A phenylalanine on one helix of the target marks the edge of the site studied here, which runs across neighbouring helices to a leucine-rich patch. The target is an anti-sigma factor antagonist from a candidate division KSB1 bacterium, possibly one domain of it, and the binder is a helical 63-residue miniprotein. All structures and binding outcomes here are computed, and none is measured.

Target: MLFHFYSAEQMMYCETRHENKVLIVSIASHETHFALAHELRTTVFQHIDNGERRMLVDLSRCEFIDSTFLGVLVGSAKKMNAAQGEFKLAGLGRNVRRLLQLTNLNRVFEAYENRQEALAAFYNCREVF

Starting binder: MLERLRELLEILKRLANNEIAKEAAESLEDLYEVFESIGGSEESLEEYLQQLEAAIEYARQQQ

Modelled complex:
């Protein structure tokens, strides 16, 4: 991953890995800004277009998010829902949780305290019967 | 306040001529639709307004 011919929006803030067939997108920044929002959107949308149907955005290292980034999360959830996949958040700090409550987005997102709990939720089928 | 936010969002959409600005406009529109549908606190709408103004300024500087 180095830097690229066009440097500014290189994939420097979003780290991806698969765990148990879930794509985990980890945000490696304390706070968000336009370039990070762009990188997240690019990462998420490309992976959904490539067939990923279980995605977790891990915000445990991110203390502050802005409305543009929050809009990316909304658009990402919409896109994954349209593909009949699952989109979850994990690791919400106090400030992010408060923002979700103030925007009523706590009613929209499946959010978990940590990555382990979120991963377990992708495989919970107790109520499918 | 939603009328004012819609007006600013339309300004941003007209100004956006690079990938980052266009995506910011789309993302902020997605969030606007949530506010329109299920509401948001006055504090969250003020934060959205500040972010929308910042996005407009960013788009102008890229002209």
């Amino acid at each position: 991953m180095l830097f690229h011919f066009y440097s500014a929006e290189q994939m420097m803030y979003c780290e991806t890995r698969h765990e148990n067939k879930v794509l985990i997108v980890s945000i490696a920044s304390h706070e968000t800004h336009f370039a990070l929002a762009h990188e997240l959107r690019t990462t998420v949308f490309q992976h959904i277009d490539n067939g990923e149907r279980r995605m977790l955005v891990d915000l445990s290292r991110c203390e502050f998010i802005d409305s543009t980034f929050l809009g990316v999360l909304v658009g990402s959830a919409k896109k994954m829902n349209a593909a009949q996949g699952e989109f979850k958040l994990a690791g919400l700090g106090r400030n992010v949780r408060r923002l979700l409550q103030l925007t009523n987005l706590n009613r929209v997102f499946e959010a978990y305290e940590n990555r382990q709990e979120a991963l377990a939720a992708f495989y919970n089928c107790r109520e499918v019967f | 306040m939603l009328e004012r936010l819609r007006e600013l969002l339309e300004i941003l959409k007209r100004l956006a001529n690079n990938e980052i600005a266009k995506e910011a406009a789309e993302s902020l529109e997605d969030l606007y639709e949530v506010f329109e549908s299920i509401g948001g606190s006055e504090e969250s709408l003020e934060e959205y307004l500040q972010q929308l103004e910042a996005a407009i300024e960013y788009a102008r500087q890229q002209q």

Each round edits the binder and compares it with the incumbent, the best design so far. Edited residues belong to the binder, and the residues they touch belong to the target.

Round 1 makes Ser41Ala and Tyr48Met. Ser41, in a loop, hydrogen-bonds to the backbone of target Leu102, while Tyr48 grazes target Ser67. The variant's predicted engagement with the target fades sharply, and the starting design stays. Met48 gains a backbone hydrogen bond with Ser67, but Ala41 loses the bonds to Leu102, and binder Glu43 and Ser44 stop packing there. The loosened loop may explain the loss.

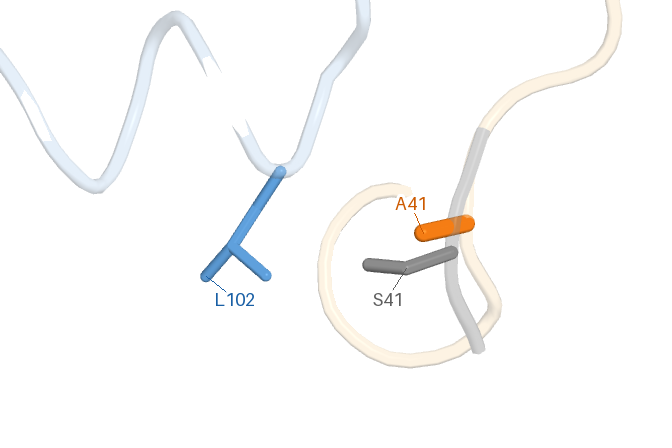
Ser41Ala beside target Leu102, with the old side chain gray, the new one orange and target residues blue. Here and below, any dashes link polar atoms that lie close in one sampled model; the text goes by what most predictions agree on, which may be fewer bonds.

Round 2 makes Ile20Met and Glu23Asp in the second helix. Ile20 rests on target Phe34 and His38, while Glu23 hydrogen-bonds to His38 and pairs with Arg41. Together the edits improve predicted binding, and this design becomes the incumbent. Asp23 keeps both polar links, and Met20 also reaches Ala35. Wider nonpolar coverage or a shorter, less mobile acid could be responsible.

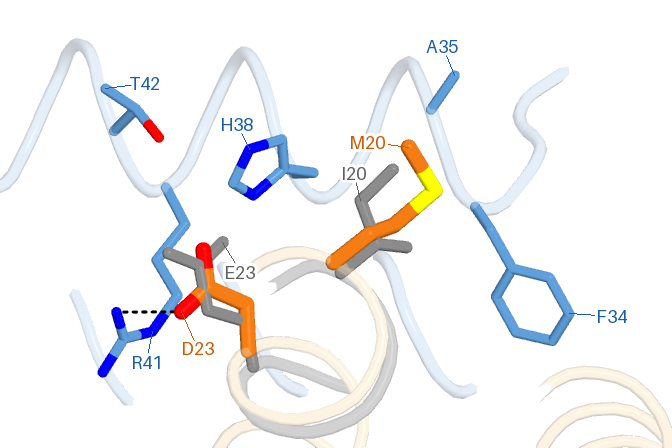
Glu23Asp and Ile20Met with target Phe34, Ala35, His38 and Arg41.

Round 3 makes Glu26Arg and Leu31Phe. Glu26 forms a salt bridge with target Arg41, and Leu31 lies against Ser67 and Leu70. The prediction flags a large affinity loss, and the pair is dropped. No reliable bound arrangement emerges, so charge repulsion at Arg41 and crowding by the ring are only conjectures.

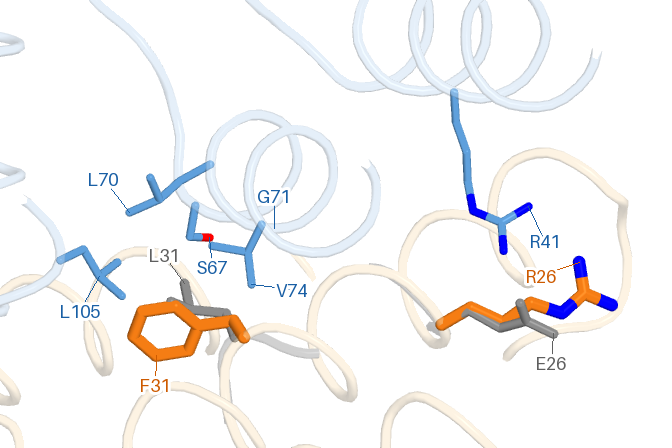
Leu31Phe and Glu26Arg with target Arg41, Ser67 and Leu70.

Round 4 makes Glu19Pro and Ser44Ala. Glu19 only brushes target His38, while Ser44 packs against Leu102 and Thr103 and bonds to the Leu102 backbone. Bearing both, the binder is predicted to bind about as strongly, so the incumbent stays. Pro19 remains peripheral and Ala44 keeps the packing, suggesting that this hydroxyl is dispensable.

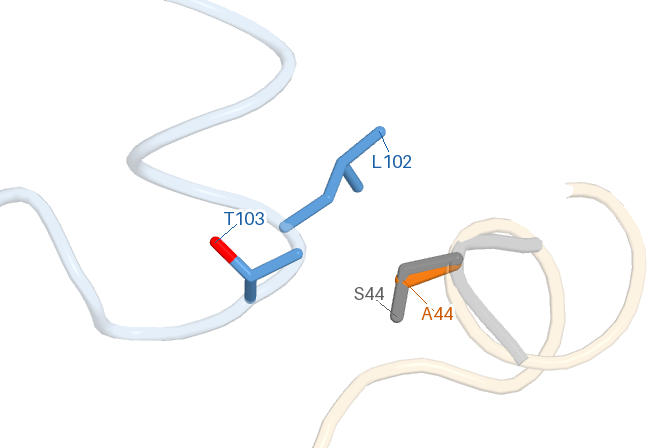
Ser44Ala with target Leu102 and Thr103.

Round 5 makes Ala24Ile, Ser44Ala, Leu45Gln and Ala54Lys. Ala24 grazes target Thr68, Ser44 bonds to Leu102, Leu45 has no lasting contact, and Ala54 touches Phe34. The predicted effect on binding is positive, and all four edits enter the incumbent. Ile24 packs against both Phe34 and Thr68, and binder Tyr58 joins Lys54 on Phe34. Ala44 still touches Leu102, and Gln45 stays off the interface. Fuller enclosure of the target's ring is a plausible cause, though no edit is isolated.

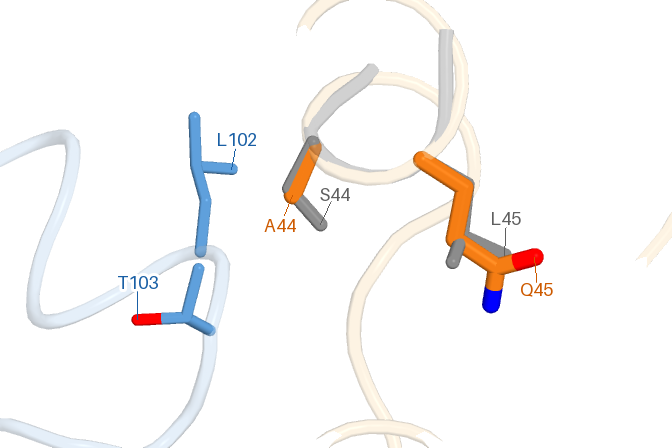
Ser44Ala and Leu45Gln with target Leu102 and Thr103.

Round 6 makes Met20Leu, Glu26Ser, Leu31Arg and Lys54Arg. Met20 and Lys54 flank target Phe34, Glu26 pairs with Arg41, and Leu31 covers Ser67 and Leu70. With these applied, predicted binding weakens, and the set is discarded. Arg54 stays on Phe34, but Leu20 retains only His38, the salt bridge disappears, and Arg31 shifts to Thr103 and Leu105. Lost packing and a charge on a largely nonpolar surface may both contribute.

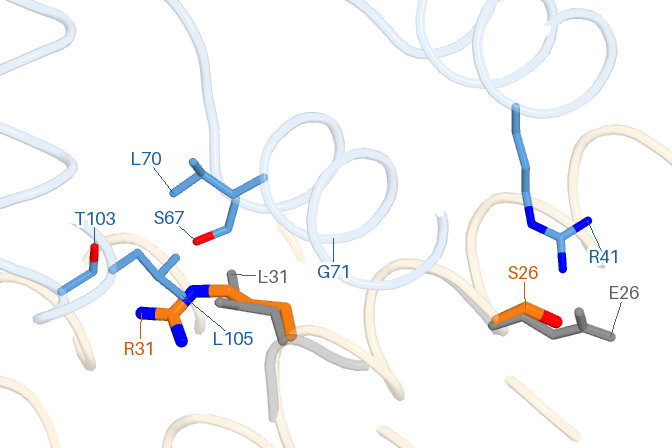
Leu31Arg and Glu26Ser with target Arg41, Leu70, Thr103 and Leu105.

Round 7 makes Leu31Thr and Val34Tyr. Leu31 contacts target Ser67 and Leu70, and Val34 contacts Val74 and Leu105. The variant's modelled engagement declines, and the incumbent holds. Thr31 bonds to the target backbone at Ser67 and Gly71 but leaves Leu70, while Tyr34 trades Val74 for Val108. The new bonds apparently do not repay the disturbed hydrophobic fit.

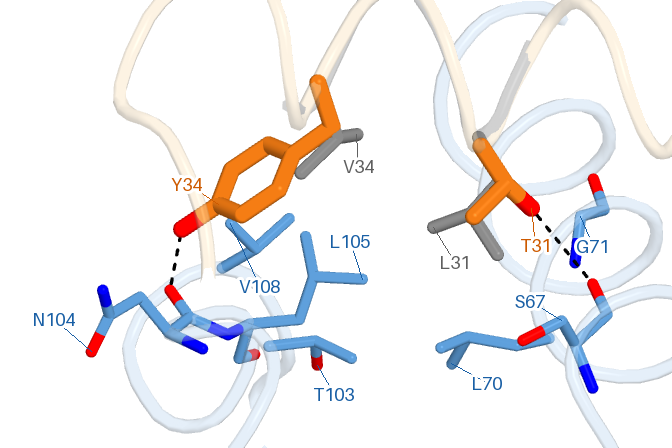
Val34Tyr and Leu31Thr with target Ser67, Gly71, Leu105 and Val108.

Round 8 makes Met20Gln, Ile24Thr, Ser27Leu and Ala44Ile. Met20 and Ile24 lie on target Phe34, Ser27 on Gly71 and Val72, and Ala44 on Leu102. These edits severely impair predicted binding and are rejected. The complex cannot be modelled with confidence. Polar groups may suit Phe34 poorly, and leucine may not fit where the helix passes close to Gly71.

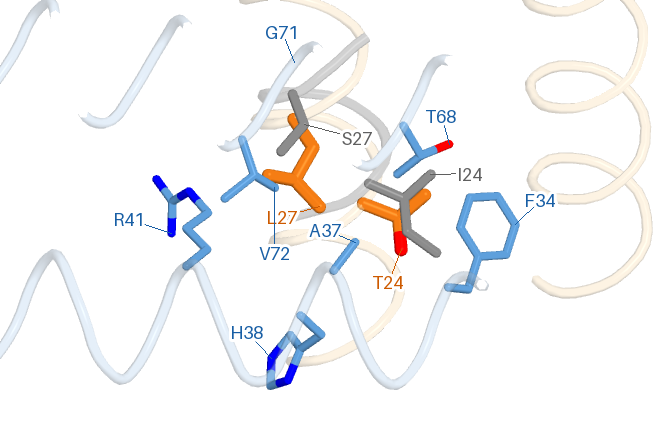
Ser27Leu and Ile24Thr with target Phe34, Thr68, Gly71 and Val72.

Round 9 makes Ser41Ala and Glu43Gln. Both old residues touch target Leu102, and Glu43 also pairs with Arg98. The prediction flags little change in affinity, and neither is kept. Gln43 hydrogen-bonds to Arg98, and Ala41, unlike in round 1, retains the backbone-to-backbone bond with Leu102. The loop's position may matter more than its hydroxyl.

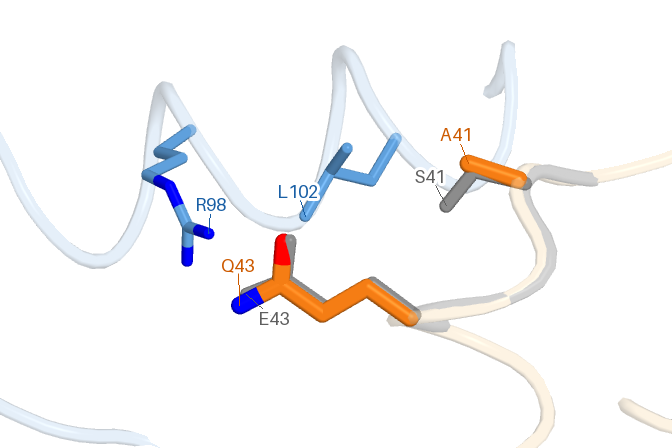
Glu43Gln and Ser41Ala with target Arg98 and Leu102.

Round 10 makes Ile38Asn, Gly40Ala, Ser41Ala and Tyr48Met. Ile38 bonds to target Asn104, Gly40 skims that region, Ser41 holds Leu102, and Tyr48 rests on Ser67. This binder is expected to bind with similar strength and does not replace the incumbent. Backbone bonds to Asn104 and Leu102 survive, and Met48 adds one with Ser67. Both round 1 edits are present, so their cost seems to depend on the surrounding sequence.

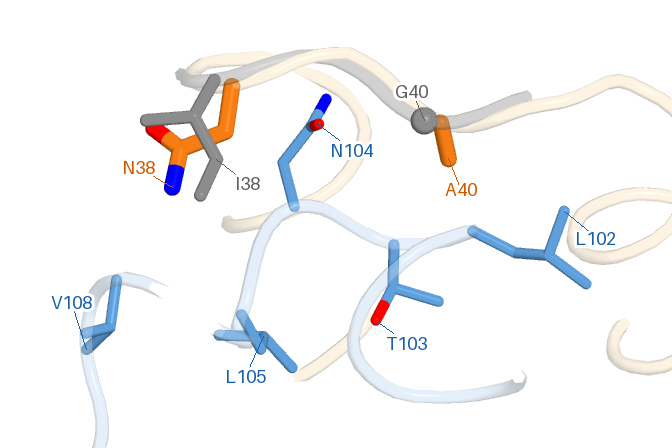
Ile38Asn and Gly40Ala with target Leu102, Thr103 and Asn104.

Round 11 makes Phe35Val, Gly40Ile, Tyr48Gln and Ala55Trp. Phe35 packs against target Thr103, Gly40 lies nearby, Tyr48 touches Ser67, and Ala55 touches Phe34. The computed effect is strongly negative, and the edits are dropped. Ile40 takes over Thr103 from Val35, Gln48 bonds to Ser67, and Trp55 extends to Thr68. Binder Ser41 loses its backbone-to-backbone bond with Leu102, as position 41 does in round 1, which again suggests a displaced loop.

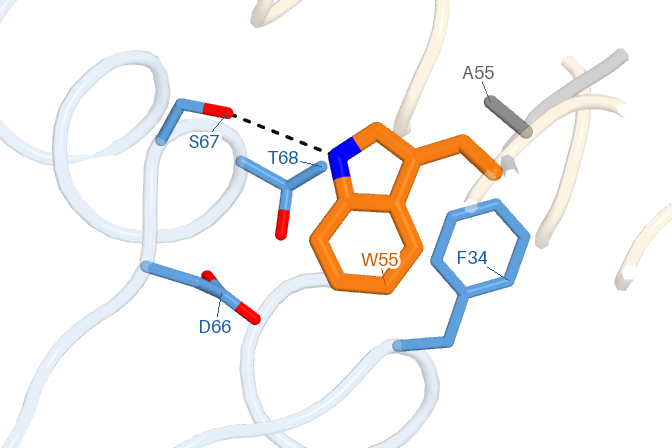
Ala55Trp with target Phe34, Asp66, Ser67 and Thr68.

Round 12 makes Ser27Ala, Asp30Glu, Lys54Phe and Tyr58Ile. Ser27 faces target Gly71 and Val72, Asp30 pairs with Lys78, and Lys54 and Tyr58 touch Phe34. With these applied, predicted binding should persist about unchanged, so the incumbent remains. Each replacement keeps its partners, probably because position 27 stays small, 30 stays acidic, and the other two still offer nonpolar surface.

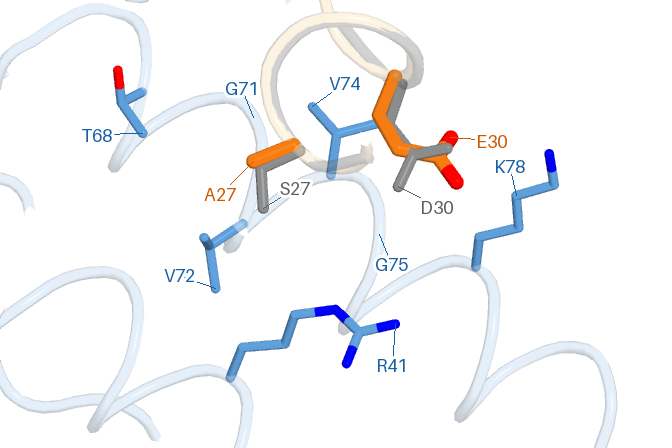
Asp30Glu and Ser27Ala with target Gly71, Val72, Val74 and Lys78.

Round 13 makes Ala55Trp and Tyr58Ile, both at positions touching target Phe34. The variant's predicted engagement fades, and it is set aside. Trp55 adds a hydrogen bond to Thr68, but binder Ile24 leaves Phe34 and Met20 leaves Ala35. Since Ile58 is tolerated in round 12, the bulky tryptophan is the likelier cause.

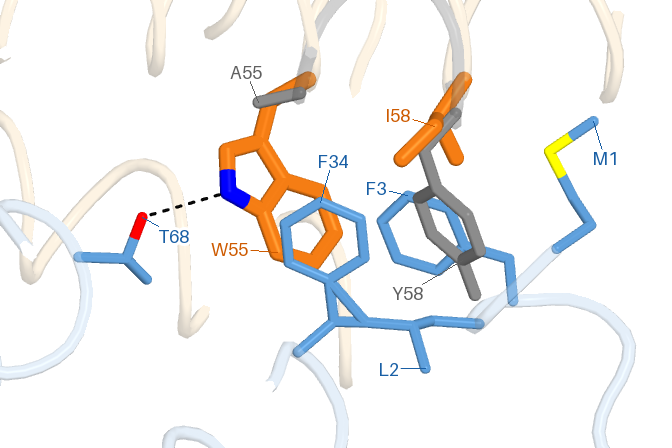
Ala55Trp and Tyr58Ile with target Phe34 and Thr68.

Round 14 makes Ser41Ala and Glu47Gln. Ser41 bonds to target Leu102, and Glu47 to Ser67. The pair has little effect on predicted binding and is not adopted. Ala41 keeps its backbone bond while Gln47 merely grazes Ser67, so the glutamate's bonds seem to add little.

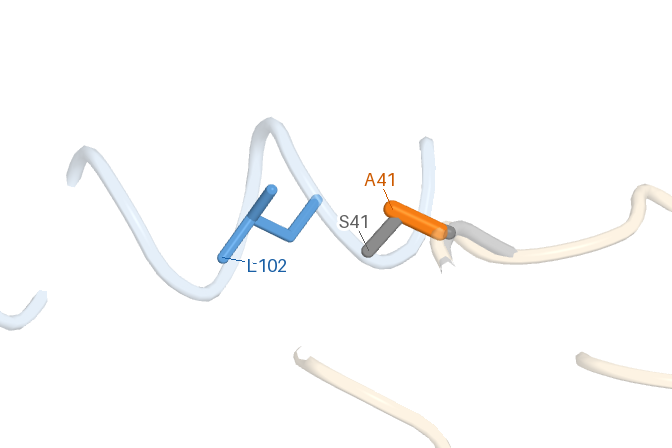
Ser41Ala with target Leu102.

Round 15 makes Glu43Asp and Tyr58Phe. Glu43 contacts target Arg98 and Leu102, and Tyr58 contacts Phe34. The prediction flags essentially unchanged affinity, and the incumbent stands. Phe58 keeps the ring contact, while the shorter Asp43 loses both partners. The Arg98 salt bridge therefore appears optional.

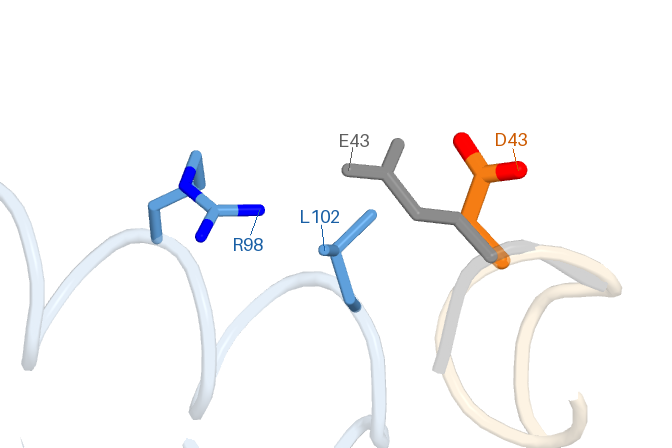
Glu43Asp with target Arg98 and Leu102.

Round 16 makes Glu47Gln and Tyr48Met, where the old residues bond to and pack against target Ser67, respectively. With both, predicted binding strength is about the same, and neither is retained. The new side chains only brush Ser67, suggesting that these positions bear little load.

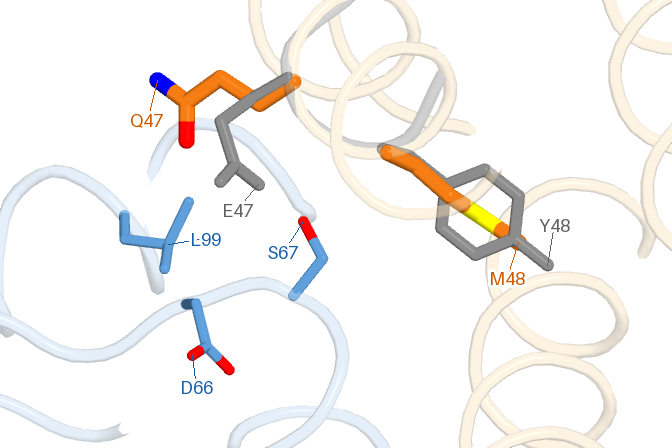
Glu47Gln and Tyr48Met with target Asp66, Ser67 and Leu99.

Round 17 makes Leu31Phe, Val34Ile, Glu47Met and Lys54Ala. Leu31 touches target Ser67 and Leu70, Val34 touches Val74 and Leu105, Glu47 bonds to Ser67, and Lys54 meets Phe34. The predicted effect is negative, and the set is rejected. Ile34 and Ala54 keep their partners, and Met47 moves to Leu99. Phe31 spreads onto Thr103 and Leu105, while binder Phe35 and Ser41 lose their packing, so the ring may crowd out its neighbours.

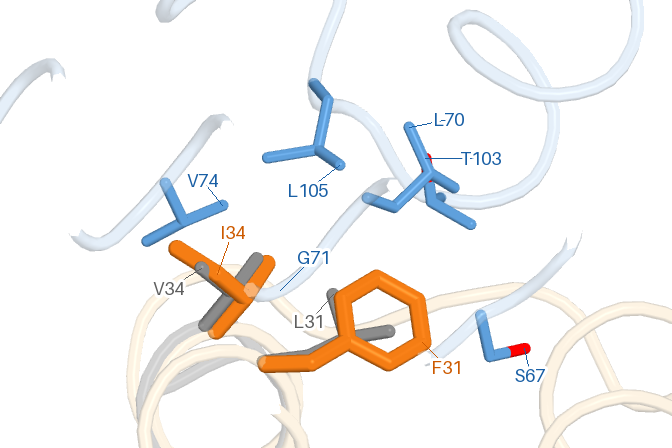
Leu31Phe and Val34Ile with target Leu70, Val74, Thr103 and Leu105.

Round 18 makes Asp23Tyr, Ile24Val, Ile38Ser and Gly39Thr. Asp23 bonds to target His38 and Arg41, Ile24 covers Phe34 and Thr68, and Ile38 and Gly39 adjoin Asn104. With these applied, modelled binding weakens, and the incumbent is unchanged. Val24 keeps its contacts, and Ser38 and Thr39 both bond to Asn104. Tyr23 packs against His38 and Arg41 without the hydrogen bond or salt bridge, a plausible source of the loss.

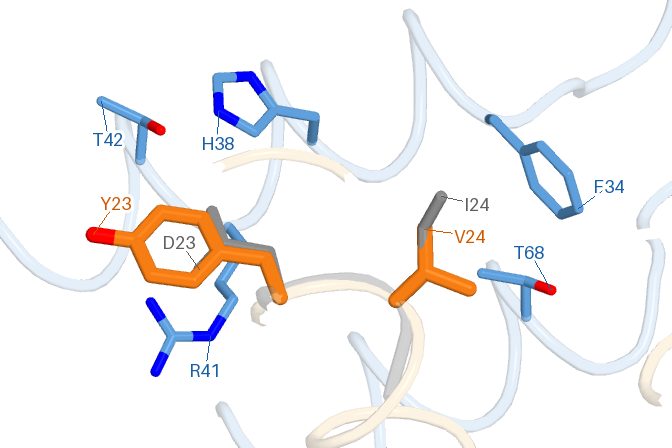
Asp23Tyr and Ile24Val with target Phe34, His38, Arg41 and Thr68.

Round 19 makes Glu26Gln, Leu31Gln, Glu47Ser and Tyr48His. Glu26 pairs with target Arg41, Leu31 touches Ser67 and Leu70, and Glu47 and Tyr48 meet Ser67. The variant's predicted engagement remains steady, and it is not carried forward. Gln26 and Ser47 nearly disengage, while His48 bonds to Ser67. Gln31, uncharged and close to leucine in size, still reaches Leu70, so shape may count for more than strict hydrophobicity here.

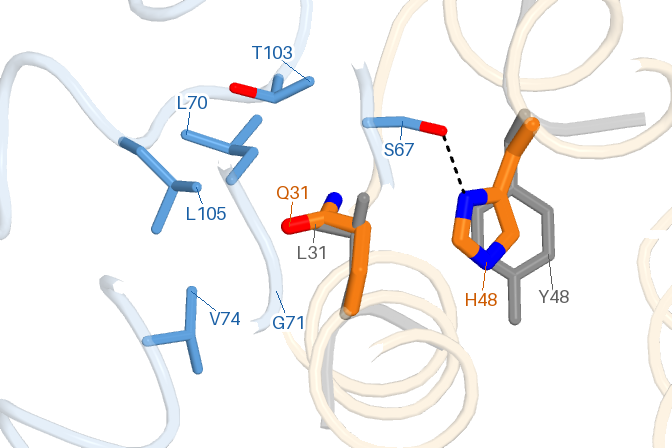
Leu31Gln and Tyr48His with target Ser67 and Leu70.

The best design is that of round 5, carrying Ile20Met, Glu23Asp, Ala24Ile, Ser44Ala, Leu45Gln and Ala54Lys. Its interface is modelled with confidence, and it is predicted to bind far better than the start.

Final binder: MLERLRELLEILKRLANNEMAKDIAESLEDLYEVFESIGGSEEAQEEYLQQLEKAIEYARQQQ

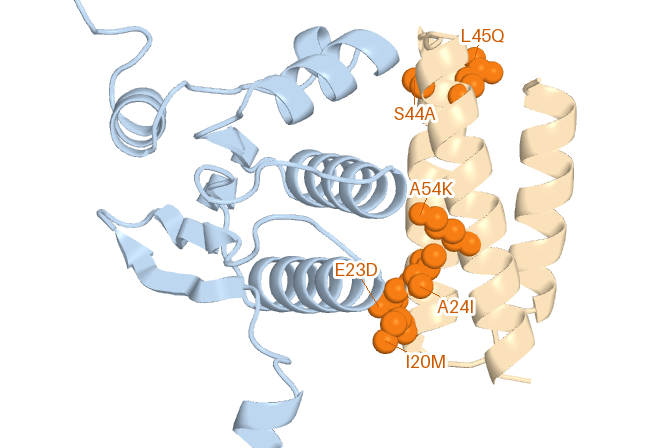
The final complex, with the target pale blue, the binder pale orange and side chains that differ from the start as orange spheres.

The predictions favor enclosing target Phe34 with nonpolar side chains at binder positions 20 and 24, supported by a small residue at 55, with latitude at 54 and 58. They favor acids at binder 23, facing target His38 and Arg41, and at 30, facing Lys78. In the centre they prefer a small residue at binder 27 over target Gly71, a leucine-sized neutral one at 31 against Leu70, and a compact hydrophobe at 34 against Val74 and Leu105. The binder's loop should keep the backbone of residue 41 bonded to target Leu102, whereas positions 43, 47 and 48 are permissive.

Although most edits come in groups, the predictions argue against arginine at binder 26 or 31, large side chains at 27 or 55, and aromatic replacements at 23, 31 or 34. Added contacts are not favored when they displace the packing already in place.